How does a small helical protein grip a surface where leucines, valines and tyrosines lie among polar amides and acids? It has to cover the greasy side chains while leaving the polar ones with water or a partner. The target here is an HPt domain-containing protein from Colwelliaceae, possibly a single domain of it, and the binder is an 84-residue minibinder.

Target sequence: MDFLDDTLIEQYLDVLGFDVFLQTVALYVEQSSIYLQQLDQAIEQQDYAMWQESCHILKSASGNTGLKQVFSKAGELEYSTQEFTKLAQGLAELKQLNKVSIERIQKRLA

Starting binder: QLSDETRDEMTEKLRSVVRDLKNGNLESAAEKIKEVIEQLADESDDDDTDLYYFYRDLDEARGSDNFKSIIIYIIFFLASKIIQ

Here is the predicted structure of the unmutated complex.
Amino acid sequence: MDFLDDTLIEQYLDVLGFDVFLQTVALYVEQSSIYLQQLDQAIEQQDYAMWQESCHILKSASGNTGLKQVFSKAGELEYSTQEFTKLAQGLAELKQLNKVSIERIQKRLA
Amino acid sequence: QLSDETRDEMTEKLRSVVRDLKNGNLESAAEKIKEVIEQLADESDDDDTDLYYFYRDLDEARGSDNFKSIIIYIIFFLASKIIQ
């Protein structure tokens, strides 16, 4: 599975132009950091509802931005029934996918 | 749901919003965004909660430091609905 939805990104560039779309990516970077921190907090508090809500928001944001790997992983984790020790491993993978995806889309737009 | 003609109209309006952003005309951008929101609400006949909240968020952000960021977030969402 590719990291970026190139077709969707090209459609955004056609409608919004380079500068506005680049600003939406910057907003995603800031917001994704917040929701990943909330996932850390959900593990610390053993809070499945907070976990599911934060995964849902990140899934929606990443999918709308064209980040296919983050969308897929956040969706996988949203309704997982695993214990939080296993979910913590999934979160580490999600953080790495998000980091790589941001690097890829920023390079795509450089 | 959207006709090709309606989609083209909304796309041109979004491009006009982008031009307003480049020129620093945030009030004009906000008004055009409201027009697109209203057109989407009329065309879908759907009670889309996101569209309602965006209308409110836009008004509440007026004059704040994050007004431009809110406009960019909303125009991105509207573009996603039009592209779909």

All structures and outcomes below are computed predictions about the interface, not measurements. Substitutions are always in the binder, and each design builds on the current lead, initially the starting binder.

What does L14W/L21M/F76Y do? In binder helix 1, L14 rests on target V15 and L21 grazes target V20. In helix 4, F76 nestles among target Y12, F21, T24, N64 and T65.

Result: Predicted binding is reduced, and the model cannot place the binder with confidence. A bulky indole or an added hydroxyl may crowd the interface, but neither is tested alone.

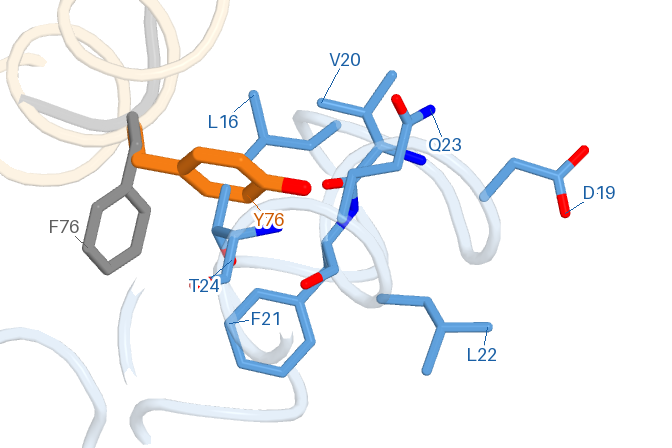
F76Y on the earlier pose near target F21 and T24, with the old side chain gray, the new one orange and target residues blue. These views use one predicted model apiece and draw its polar contacts as dashes; the text goes by what most predictions agree on, which may be fewer bonds.

Does Y53D/I74A matter, when neither Y53 in helix 3 nor I74 in helix 4 steadily touches the target?

Result: The design ranks lower. Both positions stay off the interface, although binder K22 gains a salt bridge to target D19. Losing two large side chains may weaken the binder's own packing.

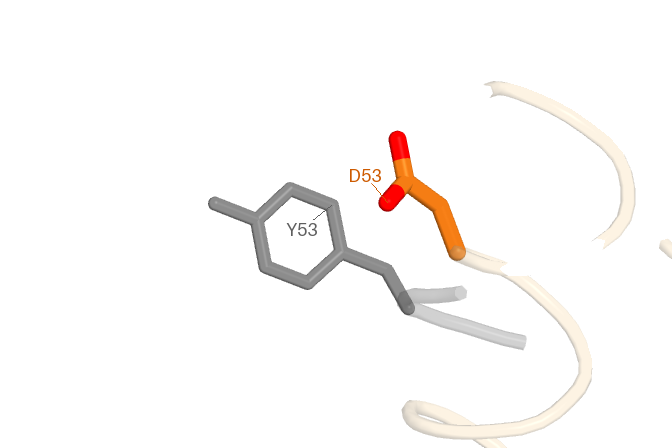
Y53D, with no target residue close enough to draw.

What follows from R15L/K68L? R15 in helix 1 forms a salt bridge with target D14 and hydrogen-bonds to its backbone, while K68 in helix 4 brushes target Q23.

Result: Predicted affinity decreases sharply, and no reliable pose emerges. Leucine cannot make arginine's polar bonds, and exchanging two charges for greasy groups may also suit the binder's surface poorly.

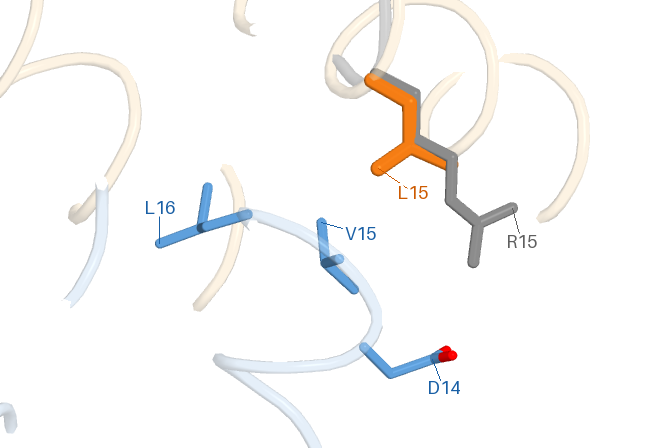
R15L on the earlier pose, beside target D14, V15 and L16.

How does L14N/V18E/I83L fare? Binder L14 touches target V15, V18 in helix 1 lies against target L16 and V20, and I83 in helix 4 meets target Q11, Y12 and V15.

Result: By the model, this design is far less likely to bind. Its placement is uncertain. A carboxylate facing nonpolar side chains is a plausible cause, though the other substitutions may contribute.

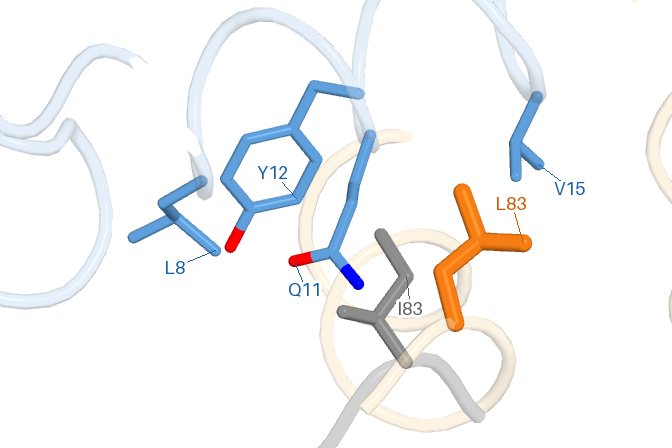
I83L on the earlier pose, near target L8, Q11, Y12 and V15.

What about I75M/I83Y, both in helix 4? I75 skims target L16 and V20, and I83 sits against target Q11, Y12 and V15.

Result: It ranks far lower, without a dependable pose. A tyrosine ring may be too large for the space isoleucine fills, but its effect cannot be separated from methionine's.

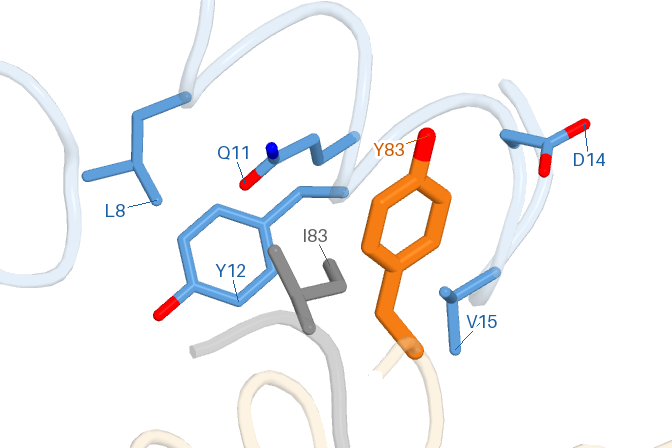
I83Y beside target Q11, Y12 and V15.

What is the effect of R15K/S69N/Y73R? Binder R15 pairs with target D14, while S69 and Y73 in helix 4 only graze target L27.

Result: Predicted binding is improved, and this becomes the current lead. K15 keeps the salt bridge and lies against target D14 and V15. N69 has no steady contact, and R73 still just reaches target L27. Binder I72 and F76 lose their contacts with target L27 and N64, respectively. Lysine preserves the charge pairing, but the contacts do not explain the gain.

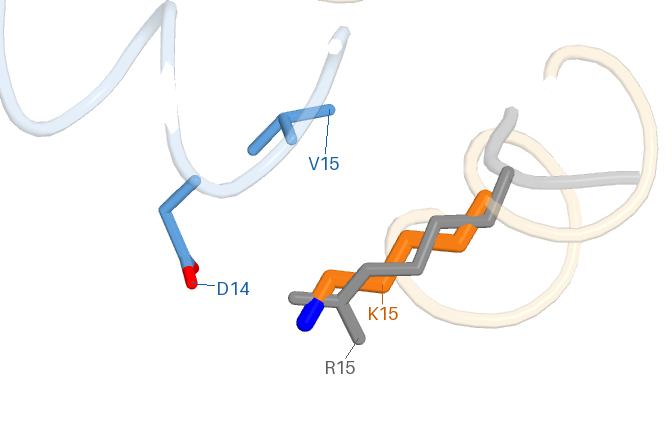
R15K beside target D14 and V15.

What does K22I do alone, at a helix 1 position with no steady target contact?

Result: Predicted affinity decreases greatly. I22 reaches target Q23 and binder F76 regains target N64, but binder K15 and I75 no longer pack against target D14 and L16, respectively. The new contact may come at the expense of the fit elsewhere.

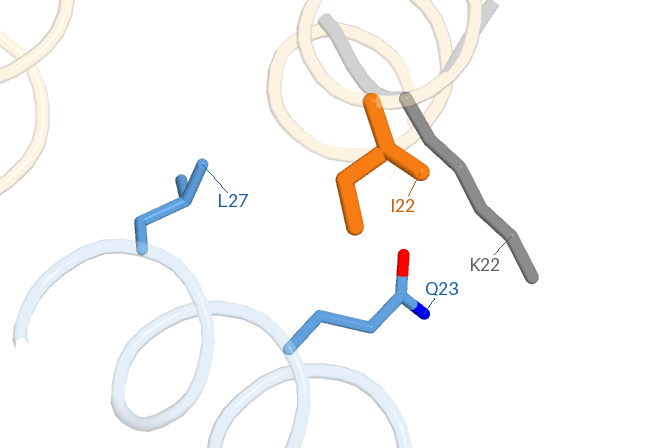
K22I near target Q23 and L27, with the old binder laid onto the new pose.

How does helix 4 respond to I72T/A79W/I83N? I72 touches target Q23, A79 meets target Y12 and L16, and I83 meets target Q11 and Y12.

Result: The design ranks far lower. In a shifted pose, T72 touches target Q31, W79 keeps only target L16, and N83 only target Y12. Binder L14 leaves target V15, and binder K15 trades target D14 for L16 and V20. Tryptophan's bulk may displace the helix, while asparagine offers less nonpolar surface.

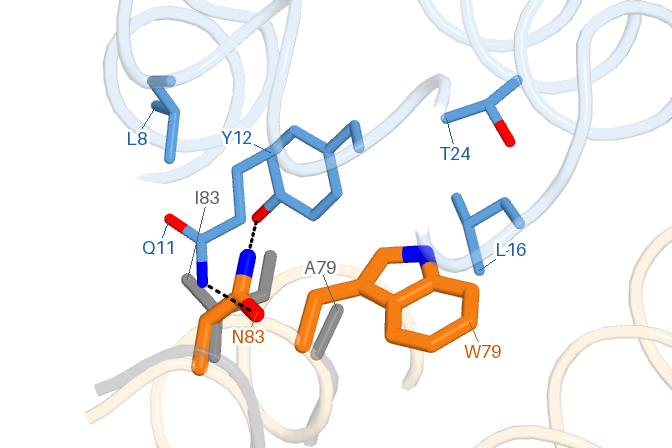
A79W and I83N near target Q11, Y12 and L16, with the old binder laid onto the new pose.

What happens with I72V, which trims a side chain resting on target Q23?

Result: Predicted binding is essentially unchanged, and the current lead stays. Valine makes the same contact, so the extra carbon appears dispensable.

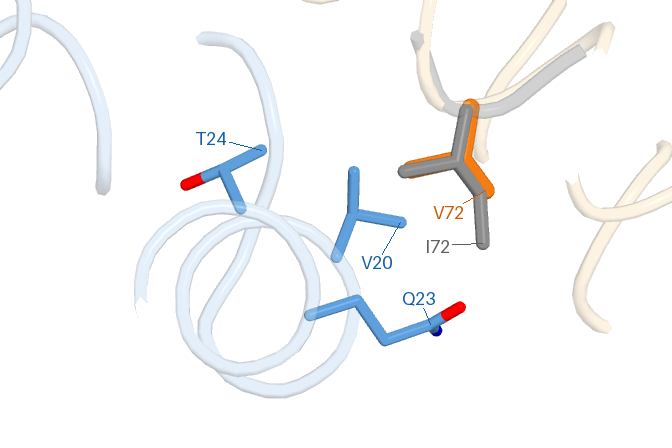
I72V beside target V20, Q23 and T24.

Where does K22I/A79L/S80G rank? K22 has no steady contact. In helix 4, A79 touches target Y12 and L16, and S80 touches target Y12.

Result: It ranks higher and becomes the current lead. The pose shifts, with I22 against target Q23 and L27, L79 against target Y12 and L16, and G80 grazing target Y12 and N64. Binder T11 replaces L14 on target V15, and binder K15 gives up its salt bridge to lie on target L16 and V20. Since K22I alone is strongly unfavorable, its companions evidently matter. Perhaps leucine fills more nonpolar space while glycine lets the helix settle differently.

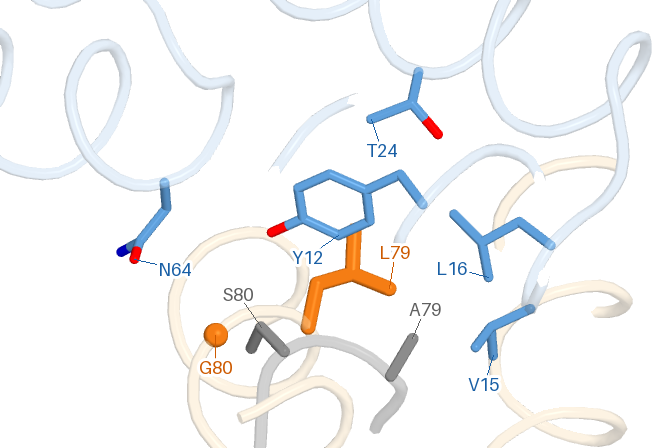
A79L and S80G near target Y12, L16 and N64.

What comes of T11F/R73D/F76P? T11 in helix 1 touches target V15, and R73 now touches target I57. F76 lies against target L27, Y28 and A61, with a backbone hydrogen bond to target N64.

Result: Predicted binding is greatly reduced, and the model finds no convincing pose. Proline probably distorts helix 4, although the charge reversal and the added ring at position 11 may share the blame.

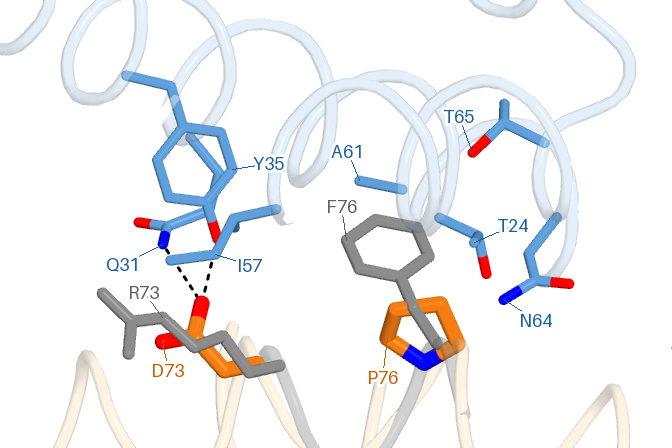
F76P and R73D near target Q31, I57, A61 and N64.

Does M10L make a difference, given that M10 in helix 1 has no lasting target contact?

Result: The design is more likely to bind, by the model, and is carried forward. L10 also stays off the target. Binder I83 gains packing against target Q11 and L16 and a backbone hydrogen bond to that glutamine, while binder V18 leaves target Q23. The effect seems indirect, perhaps through how the binder's helices fit together.

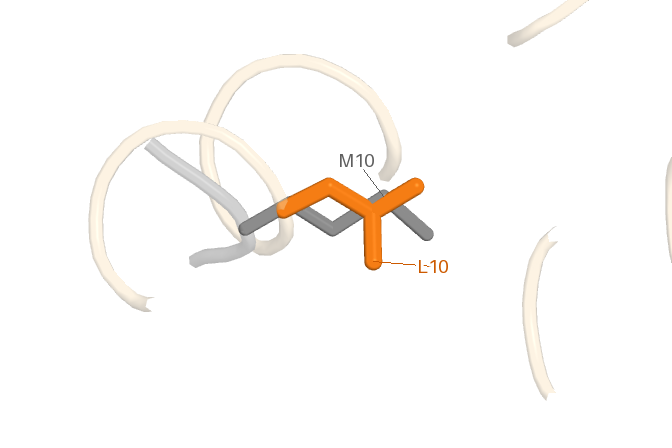
M10L, with no target residue within drawing range.

And D45G, at a loop position without a steady target contact?

Result: It ranks about the same and is not kept. Glycine makes no steady contact either, suggesting that this side chain matters little to the interface.

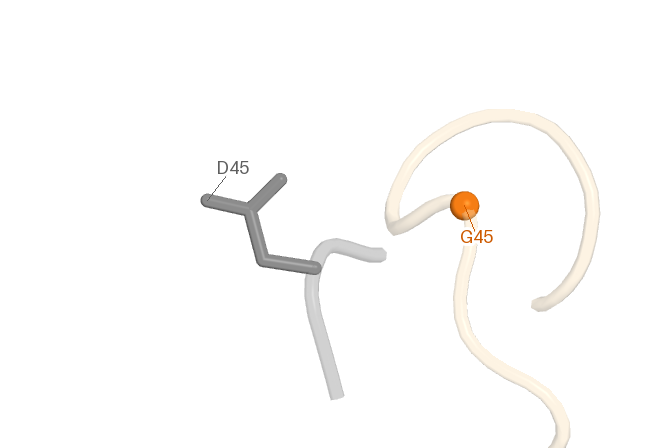
D45G, with the old binder laid onto the new pose and no target residue nearby.

What does I22Q/F76S bring? I22 touches target Q23 and L27. F76 rests on target L27, Y28 and A61, and its backbone bonds to target N64.

Result: Predicted affinity holds roughly level, so the current lead remains. Q22 has no steady contact, and S76 makes a backbone hydrogen bond to target Y12. The binder shifts, bringing its K15, V18 and N69 onto target V15, L16 and L27, respectively. This rearrangement may compensate for the lost ring.

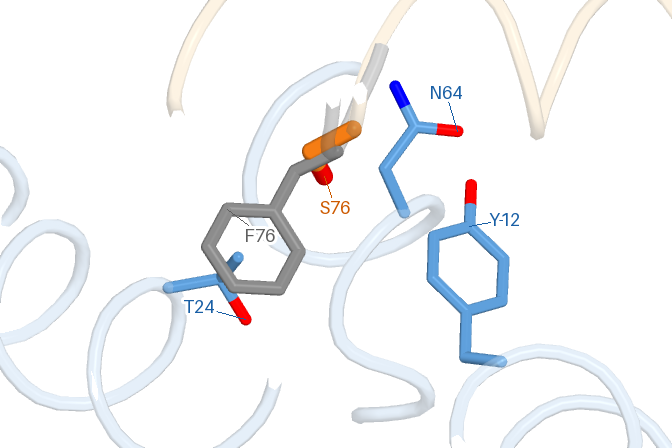
F76S near target Y12, T24 and N64, with the old binder laid onto the new pose.

How does I72A/F77Y compare? In helix 4, I72 now meets target L27 and Q31, and F77 brushes target S60 and N64.

Result: Predicted affinity increases, making this the current lead. Both positions keep their contacts, binder F76 gains target Q31, and binder I22 loses target L27. The smaller alanine may let helix 4 sit closer, but the tyrosine could also contribute.

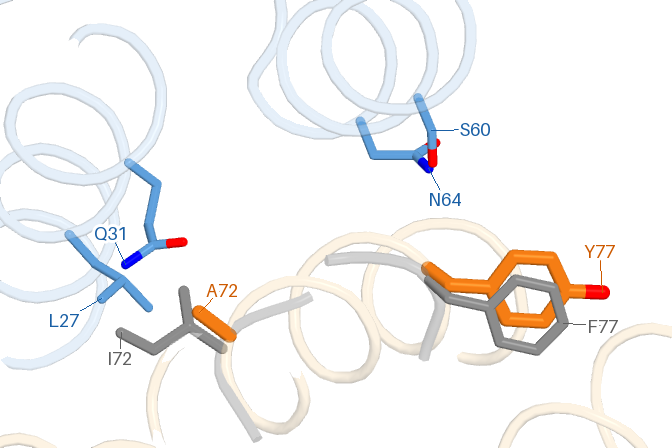
I72A and F77Y beside target L27, Q31, S60 and N64.

What is the outcome of T11I/A61N? T11 rests on target V15, while the binder's A61, in helix 3, has no steady contact.

Result: Predicted binding is about unchanged, and neither substitution is kept. I11 touches the same valine and N61 stays off the target, so extra hydrophobicity at position 11 seems to add little.

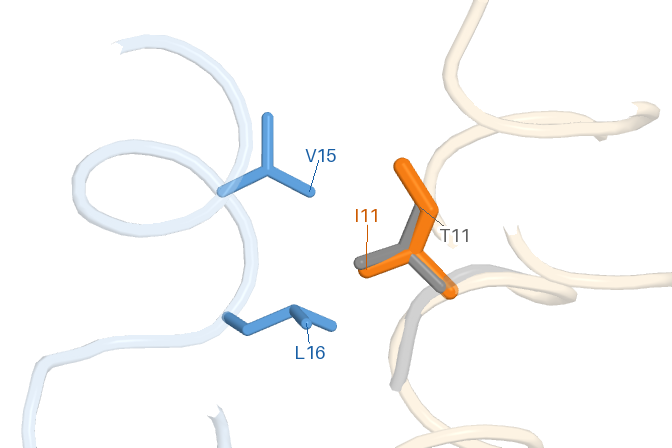
T11I beside target V15 and L16.

What does A61N/R62E/I82V do? These binder residues lie in helix 3, a loop and helix 4, and none steadily touches the target.

Result: The design ranks about level with the current lead, which stays. The new residues also lack steady contacts, and binder Q84 loses its hydrogen bond to target Y12 at no evident cost.

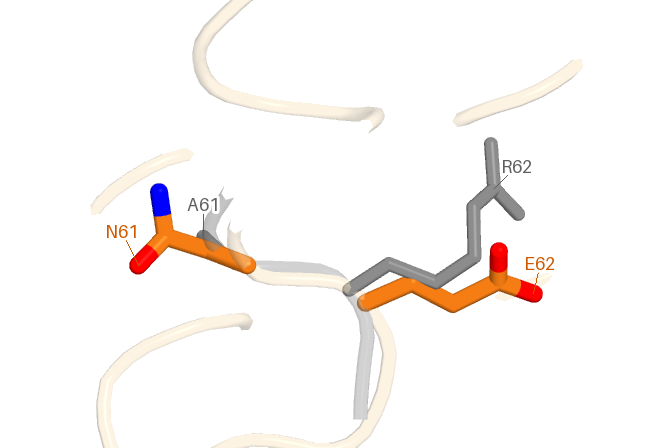
A61N and R62E, with no target residue close enough to show.

The best design overall carries M10L/R15K/K22I/S69N/I72A/Y73R/F77Y/A79L/S80G. It ranks far higher than the start, and its predicted interface is confident.

Final binder: QLSDETRDELTEKLKSVVRDLINGNLESAAEKIKEVIEQLADESDDDDTDLYYFYRDLDEARGSDNFKNIIARIIFYLLGKIIQ

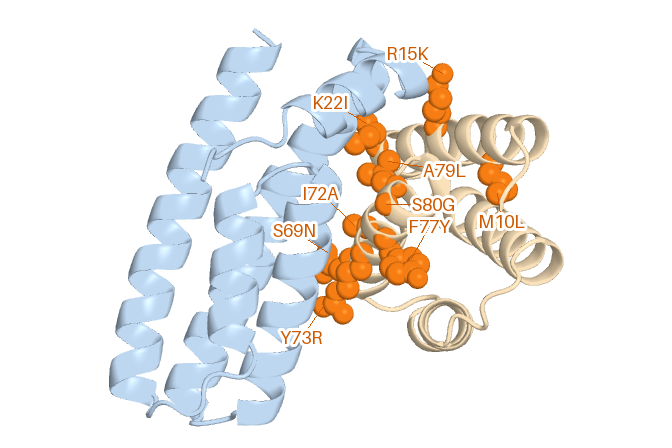
The final complex, with the target pale blue, the binder pale orange and side chains that differ from the start as orange spheres.

For this target, the predictions favor a largely nonpolar face on binder helix 4. Its L79 and I83 cover target Y12 and L16, with I83 also reaching target Q11 and V15. Binder A72, I75 and F76 gather around target L27, although a shifted pose can do without the ring. Small residues at positions 72 and 80 are favored in the combinations tried. Helix 1 adds T11, K15, V18, L21 and I22 along the target's surface from V15 to L27, with I22 favored only in the company of L79 and G80. Polar side chains complete the interface: binder K68 pairs with target E30, binder N69 hydrogen-bonds to target Q31, and binder Q84 to target Y12 and N64.

The predictions disfavor designs that replace I83, put a charge at position 18, tryptophan at 79 or proline at 76, exchange the basic residues at 15 and 68 for leucine, or strip the large side chains from 53 and 74. Each of these warnings comes from substitutions made in groups, so it applies most firmly to the combination tested.